Researcher: The target is a CheW-like domain-containing protein from Sphingomonas.

Target sequence: MSGGDGTLQTIVFGIGDELFALPIGVVREILDHGPAFRVPNAPDWLIGLCDVRGLSVPMVDFRICLGLPSVAVTPATRVLVVESDTGGERPLVIGLVVDRVLDVSTWSREAIEPLPDTGTAWHSRHVVSVLRRDGGFVGLLELDGVLAGMAQILAQSGAAPPVAAVS

Starting minibinder: SKFITERTENKIVVLIRRNGEPAELIVTKKEDSFVMEIRMPNRRSVMELPRQQKEVVLMMVELVLFFFGPKSKRERRDIMKEIRELLQ

Co-folded model of the target and the binder:
């Protein structure tokens, strides 16, 4: 390892034509997309529950959370099982559905570039920087930022019918 | 917890702040379902899920508390414990 060279290891994954990365330390495992139980009346980004070695893990449509189209499951579809210390007795474990996983990549400091100032859809809010790759960019995500977007969606979902017993 | 403003056998109300504004997280246990509501000054967000989807409700509550609830991890953990007990 060269002295003075900070590096970053990430899982690189795709959604549509775009590439994203998450730091490897927040990704617990990567699974094929298996059967999930639908959750009626849930937000569009919530696919359901998946059994992960005996645990019921919520599965989140990460494409929708990033403001991108959700597409039908293919043989390339993967679930990134991520873990965050959000405040429970145990870490919060969520499955993020993505269109494909490329590999684990290691990035030098020179590859990490600031987010451009050009206009952004809200999915760009969660990209903290970009990683340069073969004439293109991979959007580096911060998991807590993505989770914050999910919480904001929960607070903004005004489509629910009136619930008289709540008031 | 000082953030729990109402606790009954079937309901917990938690004081939260969204973007600096006061709001309430309300979790209600019904016979066949759980209801999660976020009540803000000018709107409310309500979700009702079957009891079989308890883990989804817990995930949603945990996200709301992490980002809009008390900054203290201990306080969030205590609130989650109360909500988990409600949803049993």
């Amino acid at each position: 390892m060269s002295g003075g060279d900070g590096t970053l290891q990430t899982i690189v994954f795709g959604i549509g034509d775009e590439l994203f990365a998450l730091p490897i330390g927040v990704v617990r495992e990567i699974l094929d997309h298996g059967p999930a139980f639908r959750v009626p009346n849930a937000p569009d980004w919530l696919i359901g529950l998946c059994d992960v070695r005996g645990l019921s893990v919520p599965m989140v449509d990460f494409r929708i959370c990033l403001g991108l189209p959700s597409v039908a499951v293919t043989p390339a579809t993967r679930v990134l099982v991520v873990e965050s210390d959000t405040g429970g007795e145990r870490p919060l474990v969520i499955g993020l559905v993505v269109d494909r996983v490329l590999d684990v990549s290691t990035w030098s400091r020179e590859a990490i570039e600031p987010l451009p100032d050009t206009g952004t859809a809200w999915h760009s809010r969660h990209v903290v920087s970009v990683l340069r790759r073969d004439g293109g960019f991979v959007g580096l995500l911060e998991l807590d930022g993505v989770l914050a977007g999910m919480a904001q969606i929960l607070a903004q979902s005004g489509a629910a019918p009136p619930v008289a017993a709540v008031s | 917890s000082k953030f729990i403003t109402e606790r009954t056998e079937n309901k917990i109300v938690v004081l939260i702040r969204r973007n600096g504004e006061p709001a309430e997280l309300i979790v209600t246990k019904k016979e066949d379902s759980f209801v999660m509501e976020i009540r803000m000054p000018n709107r409310r967000s309500v979700m009702e899920l079957p009891r079989q989807q308890k883990e989804v409700v817990l995930m949603m509550v945990e996200l709301v508390l992490f980002f809009f609830g008390p900054k203290s991890k201990r306080e969030r953990r205590d609130i989650m414990k109360e909500i988990r007990e409600l949803l049993q």

Modeller: All structures and binding effects here are computed, not measured.

Researcher: What does Glu62Pro do in the binder's first helix?

Modeller: Predicted binding is weaker, so the starting design remains the template. Glu62 hydrogen-bonds to target Thr86 and the backbone of Gly88. Proline cannot make those side-chain bonds and may distort the helix, though the variant's placement is too uncertain to confirm either explanation.

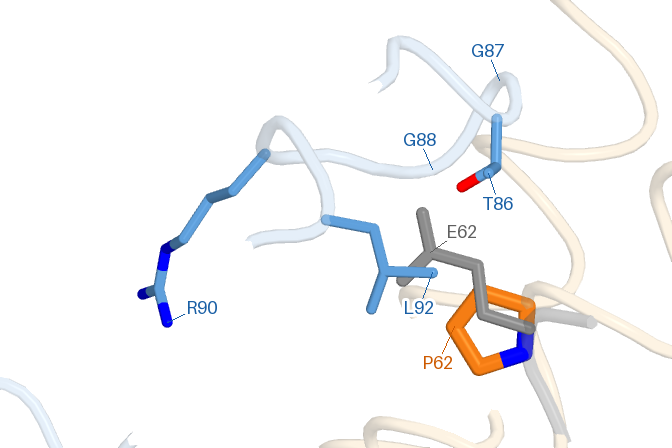
Glu62Pro, with the old side chain in gray, the new in orange, and target Thr86, Gly88 and Leu92 in blue. The close-ups each come from a single predicted structure, whose polar contacts are dashed; the description keeps to bonds found in a majority of the models.

Researcher: And Leu63Phe, next door?

Modeller: It scores far below the template and is dropped. Leu63 sits among hydrophobic target residues Leu92, Leu147 and Met150. The ring may be too bulky there, but no reliable pose is available to check.

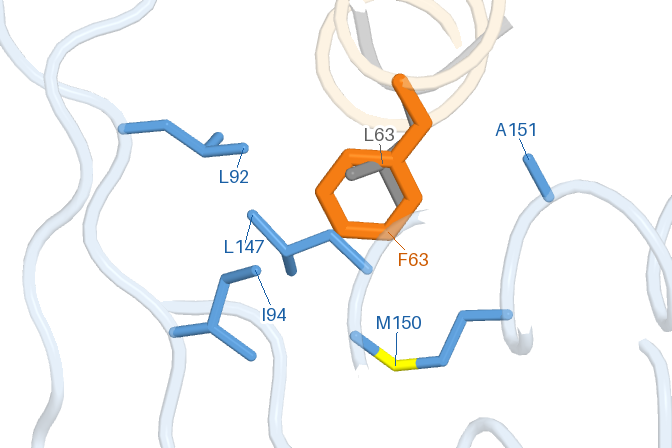
Leu63Phe with target Leu92, Leu147 and Met150.

Researcher: What about Leu63Ile?

Modeller: Predicted affinity is higher, and this becomes the template. Isoleucine keeps target Leu92 and Met150 while trading Leu147 for Ala151 and Leu154. It is the same size as leucine but branches nearer the backbone, so shape probably matters here.

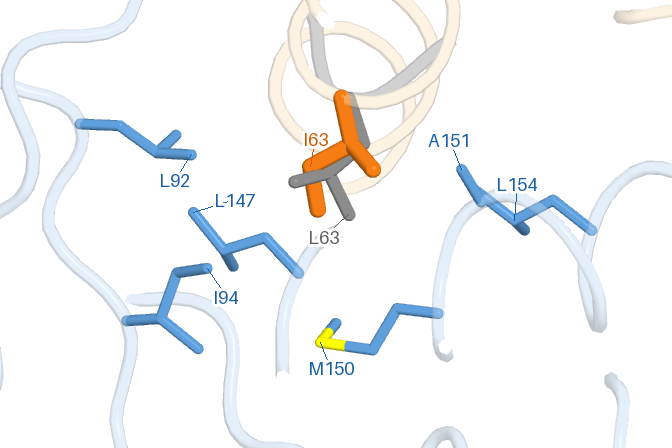
Leu63Ile with target Leu92, Met150, Ala151 and Leu154.

Researcher: How does Arg76Leu fare in the second helix?

Modeller: It scores above the template and is carried forward. Arginine's hydrogen bond to the target's Thr86 backbone disappears, and leucine only grazes that loop. Binder Lys81 gains contact with target Glu89, but the contacts offer no clear explanation.

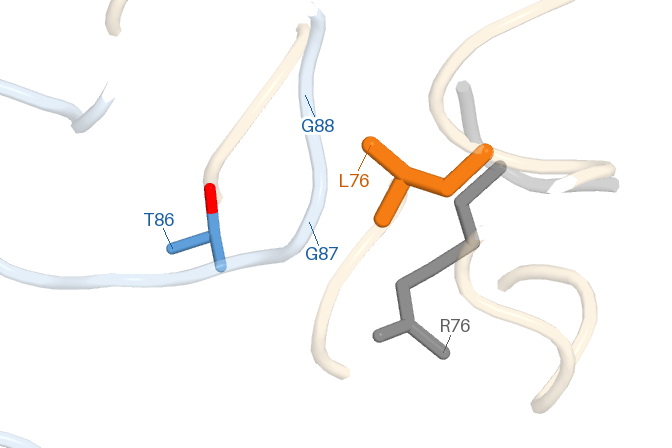
Arg76Leu with target Thr86, Gly87 and Gly88.

Researcher: And Phe66Gln in the first helix?

Modeller: Predicted binding is about the same, so the template stays. Both side chains rest against target Thr86, suggesting that this contact needs no aromatic ring.

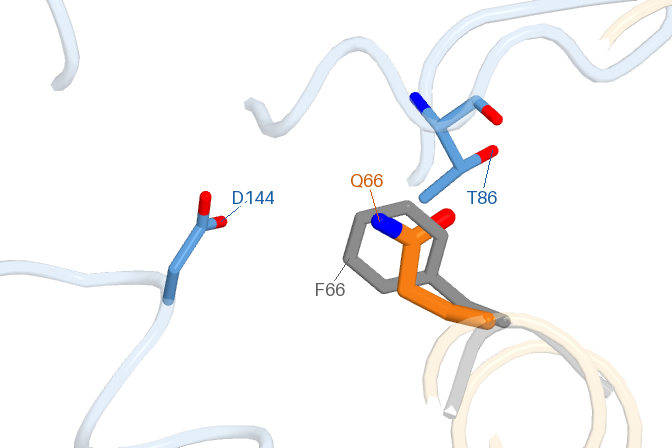
Phe66Gln with target Thr86 and Asp144.

Researcher: What about Met47Tyr in the fifth strand, with Gln53Phe in the following loop?

Modeller: Predicted binding is stronger, and both enter the template. Tyrosine keeps methionine's contacts with target Pro43 and Leu154, reaches Gly158 and hydrogen-bonds to the Leu154 backbone. Phenylalanine meets target Val39 and Leu49, as glutamine does, but may suit those nonpolar partners better. Either edit could be responsible.

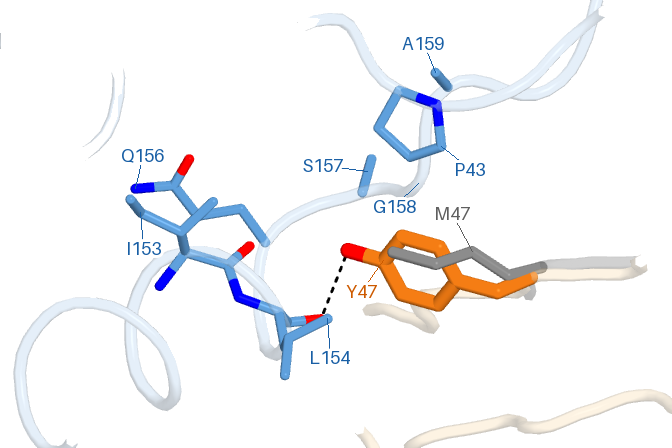
Met47Tyr with target Pro43, Leu154 and Gly158.

Researcher: What does Ser45Arg do on that strand?

Modeller: It scores about level with the template and is not kept. Serine hydrogen-bonds to the target's Ala155 backbone, whereas arginine only brushes nearby residues. That bond appears dispensable.

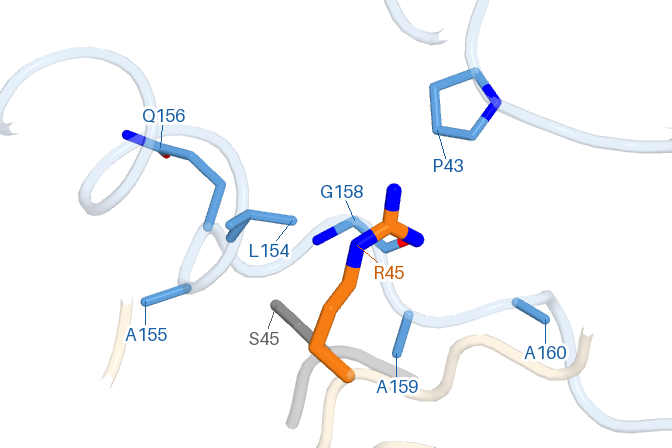
Ser45Arg with target Leu154, Ala155 and Gln156.

Researcher: And Tyr47Trp?

Modeller: Predicted affinity is essentially unchanged, so tyrosine stays. Tryptophan retains the bond to the target's Leu154 backbone and also reaches Ala42 and Ser157. Losses elsewhere, including binder Met59's contact with target Ile94, may offset the broader coverage.

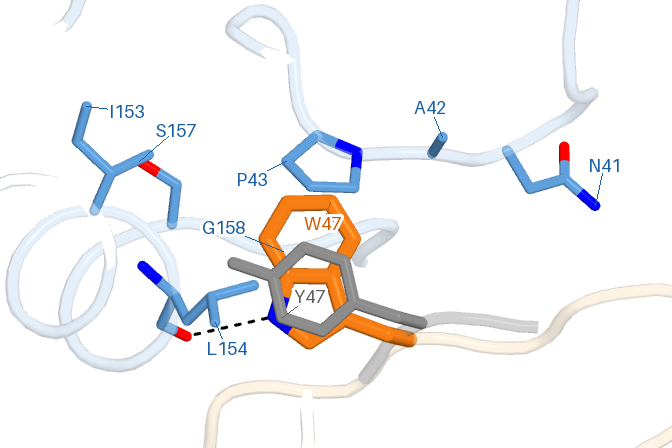
Tyr47Trp with target Ala42, Pro43, Leu154 and Ser157.

Researcher: How about Glu55Phe with Glu62Ser, both in the first helix?

Modeller: Predicted binding is far weaker, and neither is kept. The binder shifts, and its residue 55 moves from target Ser56 to Pro162. Binder Ser62 lacks glutamate's hydrogen bond to target Thr86, and the helix loses hydrophobic contacts with target Leu46, Ile94 and Leu147. Alongside Glu62Pro, this suggests that Glu62 matters, although Glu55Phe may share the blame.

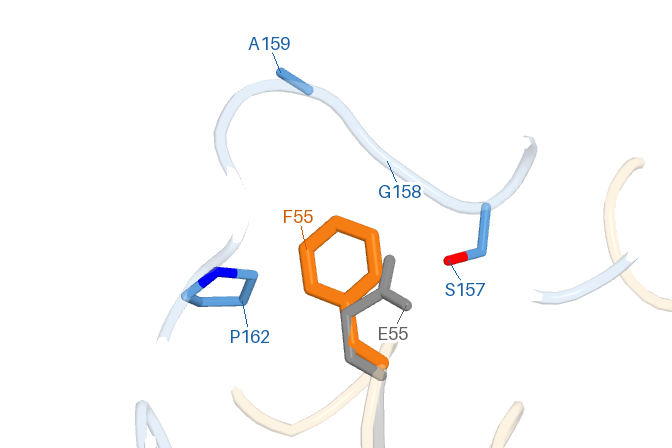
Glu55Phe, with the old binder laid onto the new pose, and target Ser157, Ala159 and Pro162.

Researcher: What happens with Ser45Met?

Modeller: The variant roughly ties with the template, which stays. Methionine gives up serine's hydrogen bond but lies along target Ala155, Gln156 and Ser157, perhaps an even exchange.

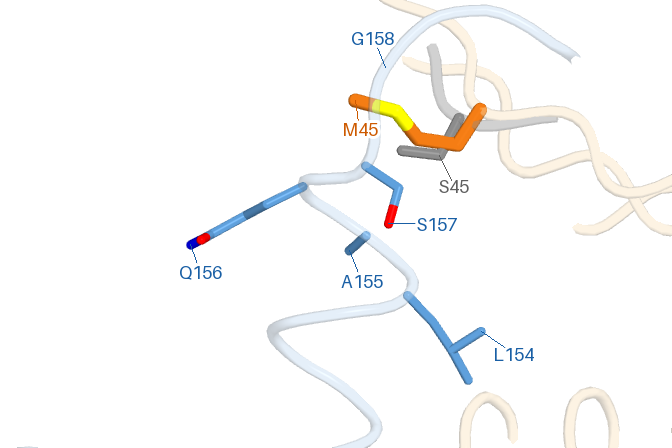
Ser45Met with target Ala155, Gln156 and Ser157.

Researcher: And Phe53Leu?

Modeller: Predicted affinity is similar, and phenylalanine remains. Leucine touches the same target residues, Val39 and Leu49, so a smaller hydrophobic side chain seems sufficient.

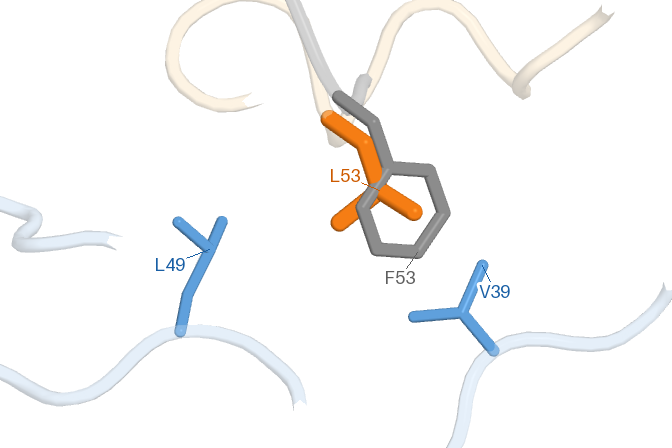
Phe53Leu with target Val39 and Leu49.

Researcher: What about Ser45Leu together with Phe66Gln?

Modeller: Predicted binding holds about steady, and the template is unchanged. Leucine replaces serine's hydrogen bond with packing against target Ala155 and Gln156. Glutamine keeps target Thr86 but loses Asp144. Binder Lys73's salt bridge to target Asp85 also disappears, with no evident net cost.

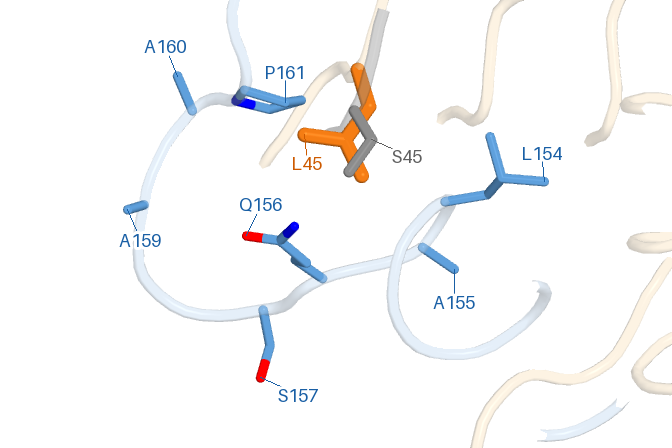
Ser45Leu with target Ala155 and Gln156.

Researcher: And Tyr47Arg, with Lys73Gly in the second helix?

Modeller: Predicted affinity is lower, so both are dropped. Arginine still meets target Pro43 and Leu154 but loses tyrosine's hydrogen bond and Gly158 contact. Glycine removes the salt bridge to target Asp85 and may loosen the binder's helix. Their effects cannot be separated.

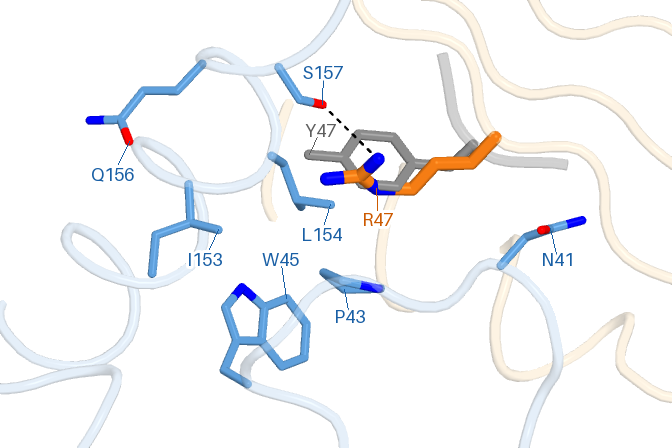
Tyr47Arg with target Pro43 and Leu154.

Researcher: What of Phe67Val in the first helix, with Lys81Arg in the second?

Modeller: This variant scores above the template and replaces it. Valine keeps target Leu147, Ala148 and Ala151 while no longer touching the charged Asp144. Arginine forms a salt bridge with target Glu89, which lysine only skims. Either change could help, as could new contacts elsewhere, such as binder Met40 against target Ala155.

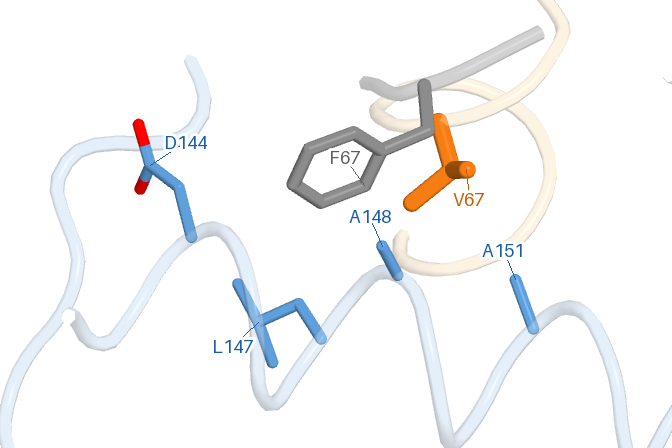
Phe67Val with target Asp144, Leu147, Ala148 and Ala151.

Researcher: How does Arg18Met in the second strand fare with Ile63Val?

Modeller: Predicted binding is comparable, and neither is adopted. Methionine loses arginine's hydrogen bond to target Gln152. Valine leaves target Leu92 but touches Leu147, Met150, Ala151 and Leu154, so that hydrophobic patch seems to accept a smaller branched residue.

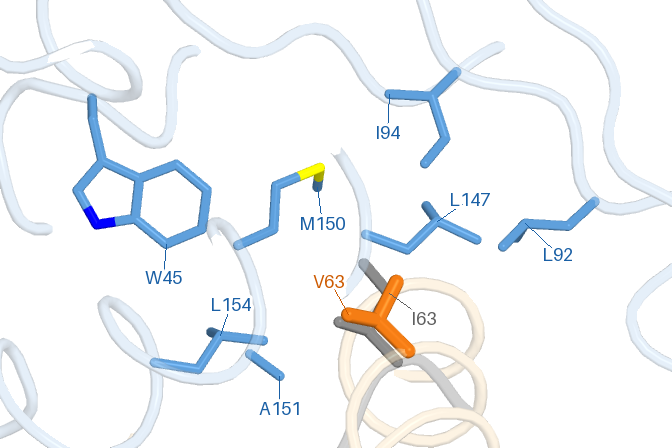
Ile63Val with target Leu92, Leu147, Met150 and Leu154.

Researcher: And Met40Ile in the fourth strand?

Modeller: It scores about the same, so methionine stays. Isoleucine loses target Ala155 and finds no lasting partner, while binder Ser45 regains its bond to that alanine's backbone, possibly compensating.

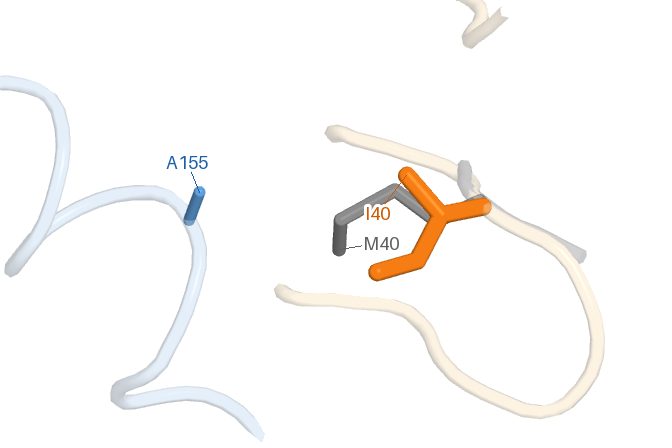
Met40Ile with target Ala155.

Researcher: What about Arg18Ile with Phe66Lys?

Modeller: Predicted affinity hardly differs, and the template stands. Isoleucine loses the bond to target Gln152, while lysine keeps target Thr86 but gives up Asp144 and Leu147. The contacts do not explain why these losses are tolerated.

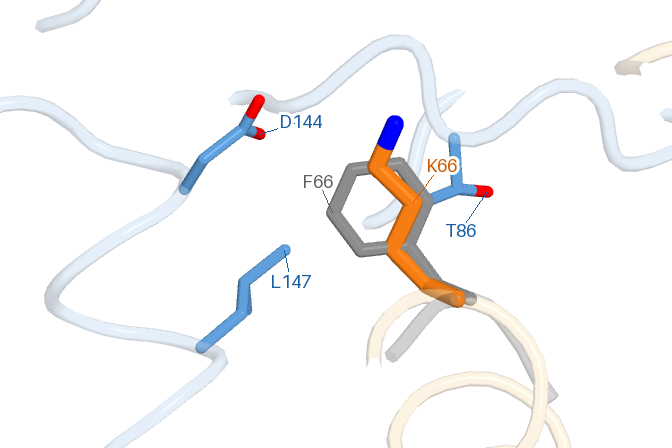
Phe66Lys with target Thr86, Asp144 and Leu147.

Researcher: Which design ranks highest overall?

Modeller: The template carrying Met47Tyr, Gln53Phe, Leu63Ile, Phe67Val, Arg76Leu and Lys81Arg. It scores far above the start, and its interface is predicted with confidence.

Final sequence: SKFITERTENKIVVLIRRNGEPAELIVTKKEDSFVMEIRMPNRRSVYELPRQFKEVVLMMVEIVLFVFGPKSKRELRDIMREIRELLQ

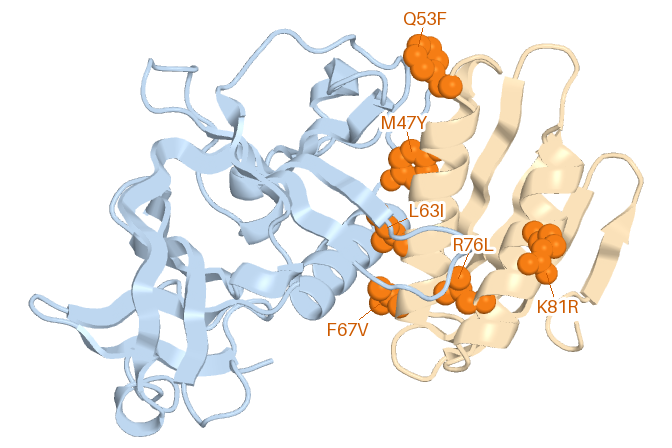
The final complex, with the target in pale blue, the binder in pale orange and side chains that differ from the start as orange spheres.

Researcher: What does this target want from a binder?

Modeller: The predictions favor a hydrophobic helix face, including binder Met59, Met60, Ile63 and Val67, against target Leu92 and the helical stretch from Leu147 to Leu154. Binder position 63 is sensitive to shape: isoleucine scores above leucine, and valine is tolerated in a paired edit.

Beside that core, the favored designs have tyrosine or tryptophan at binder position 47, covering target Pro43 and bonding to the Leu154 backbone. They have phenylalanine or leucine at binder position 53, against target Val39 and Leu49. Along the target's polar loop, binder Glu62, Lys73 and Arg81 pair with target Thr86, Asp85 and Glu89 respectively, though their individual contributions are uncertain. Leucine is favored over arginine at binder position 76, while positions 18, 40, 45 and 66 tolerate the replacements tried.

The predictions argue against phenylalanine at binder position 63, proline at 62, and the combinations Glu55Phe with Glu62Ser and Tyr47Arg with Lys73Gly.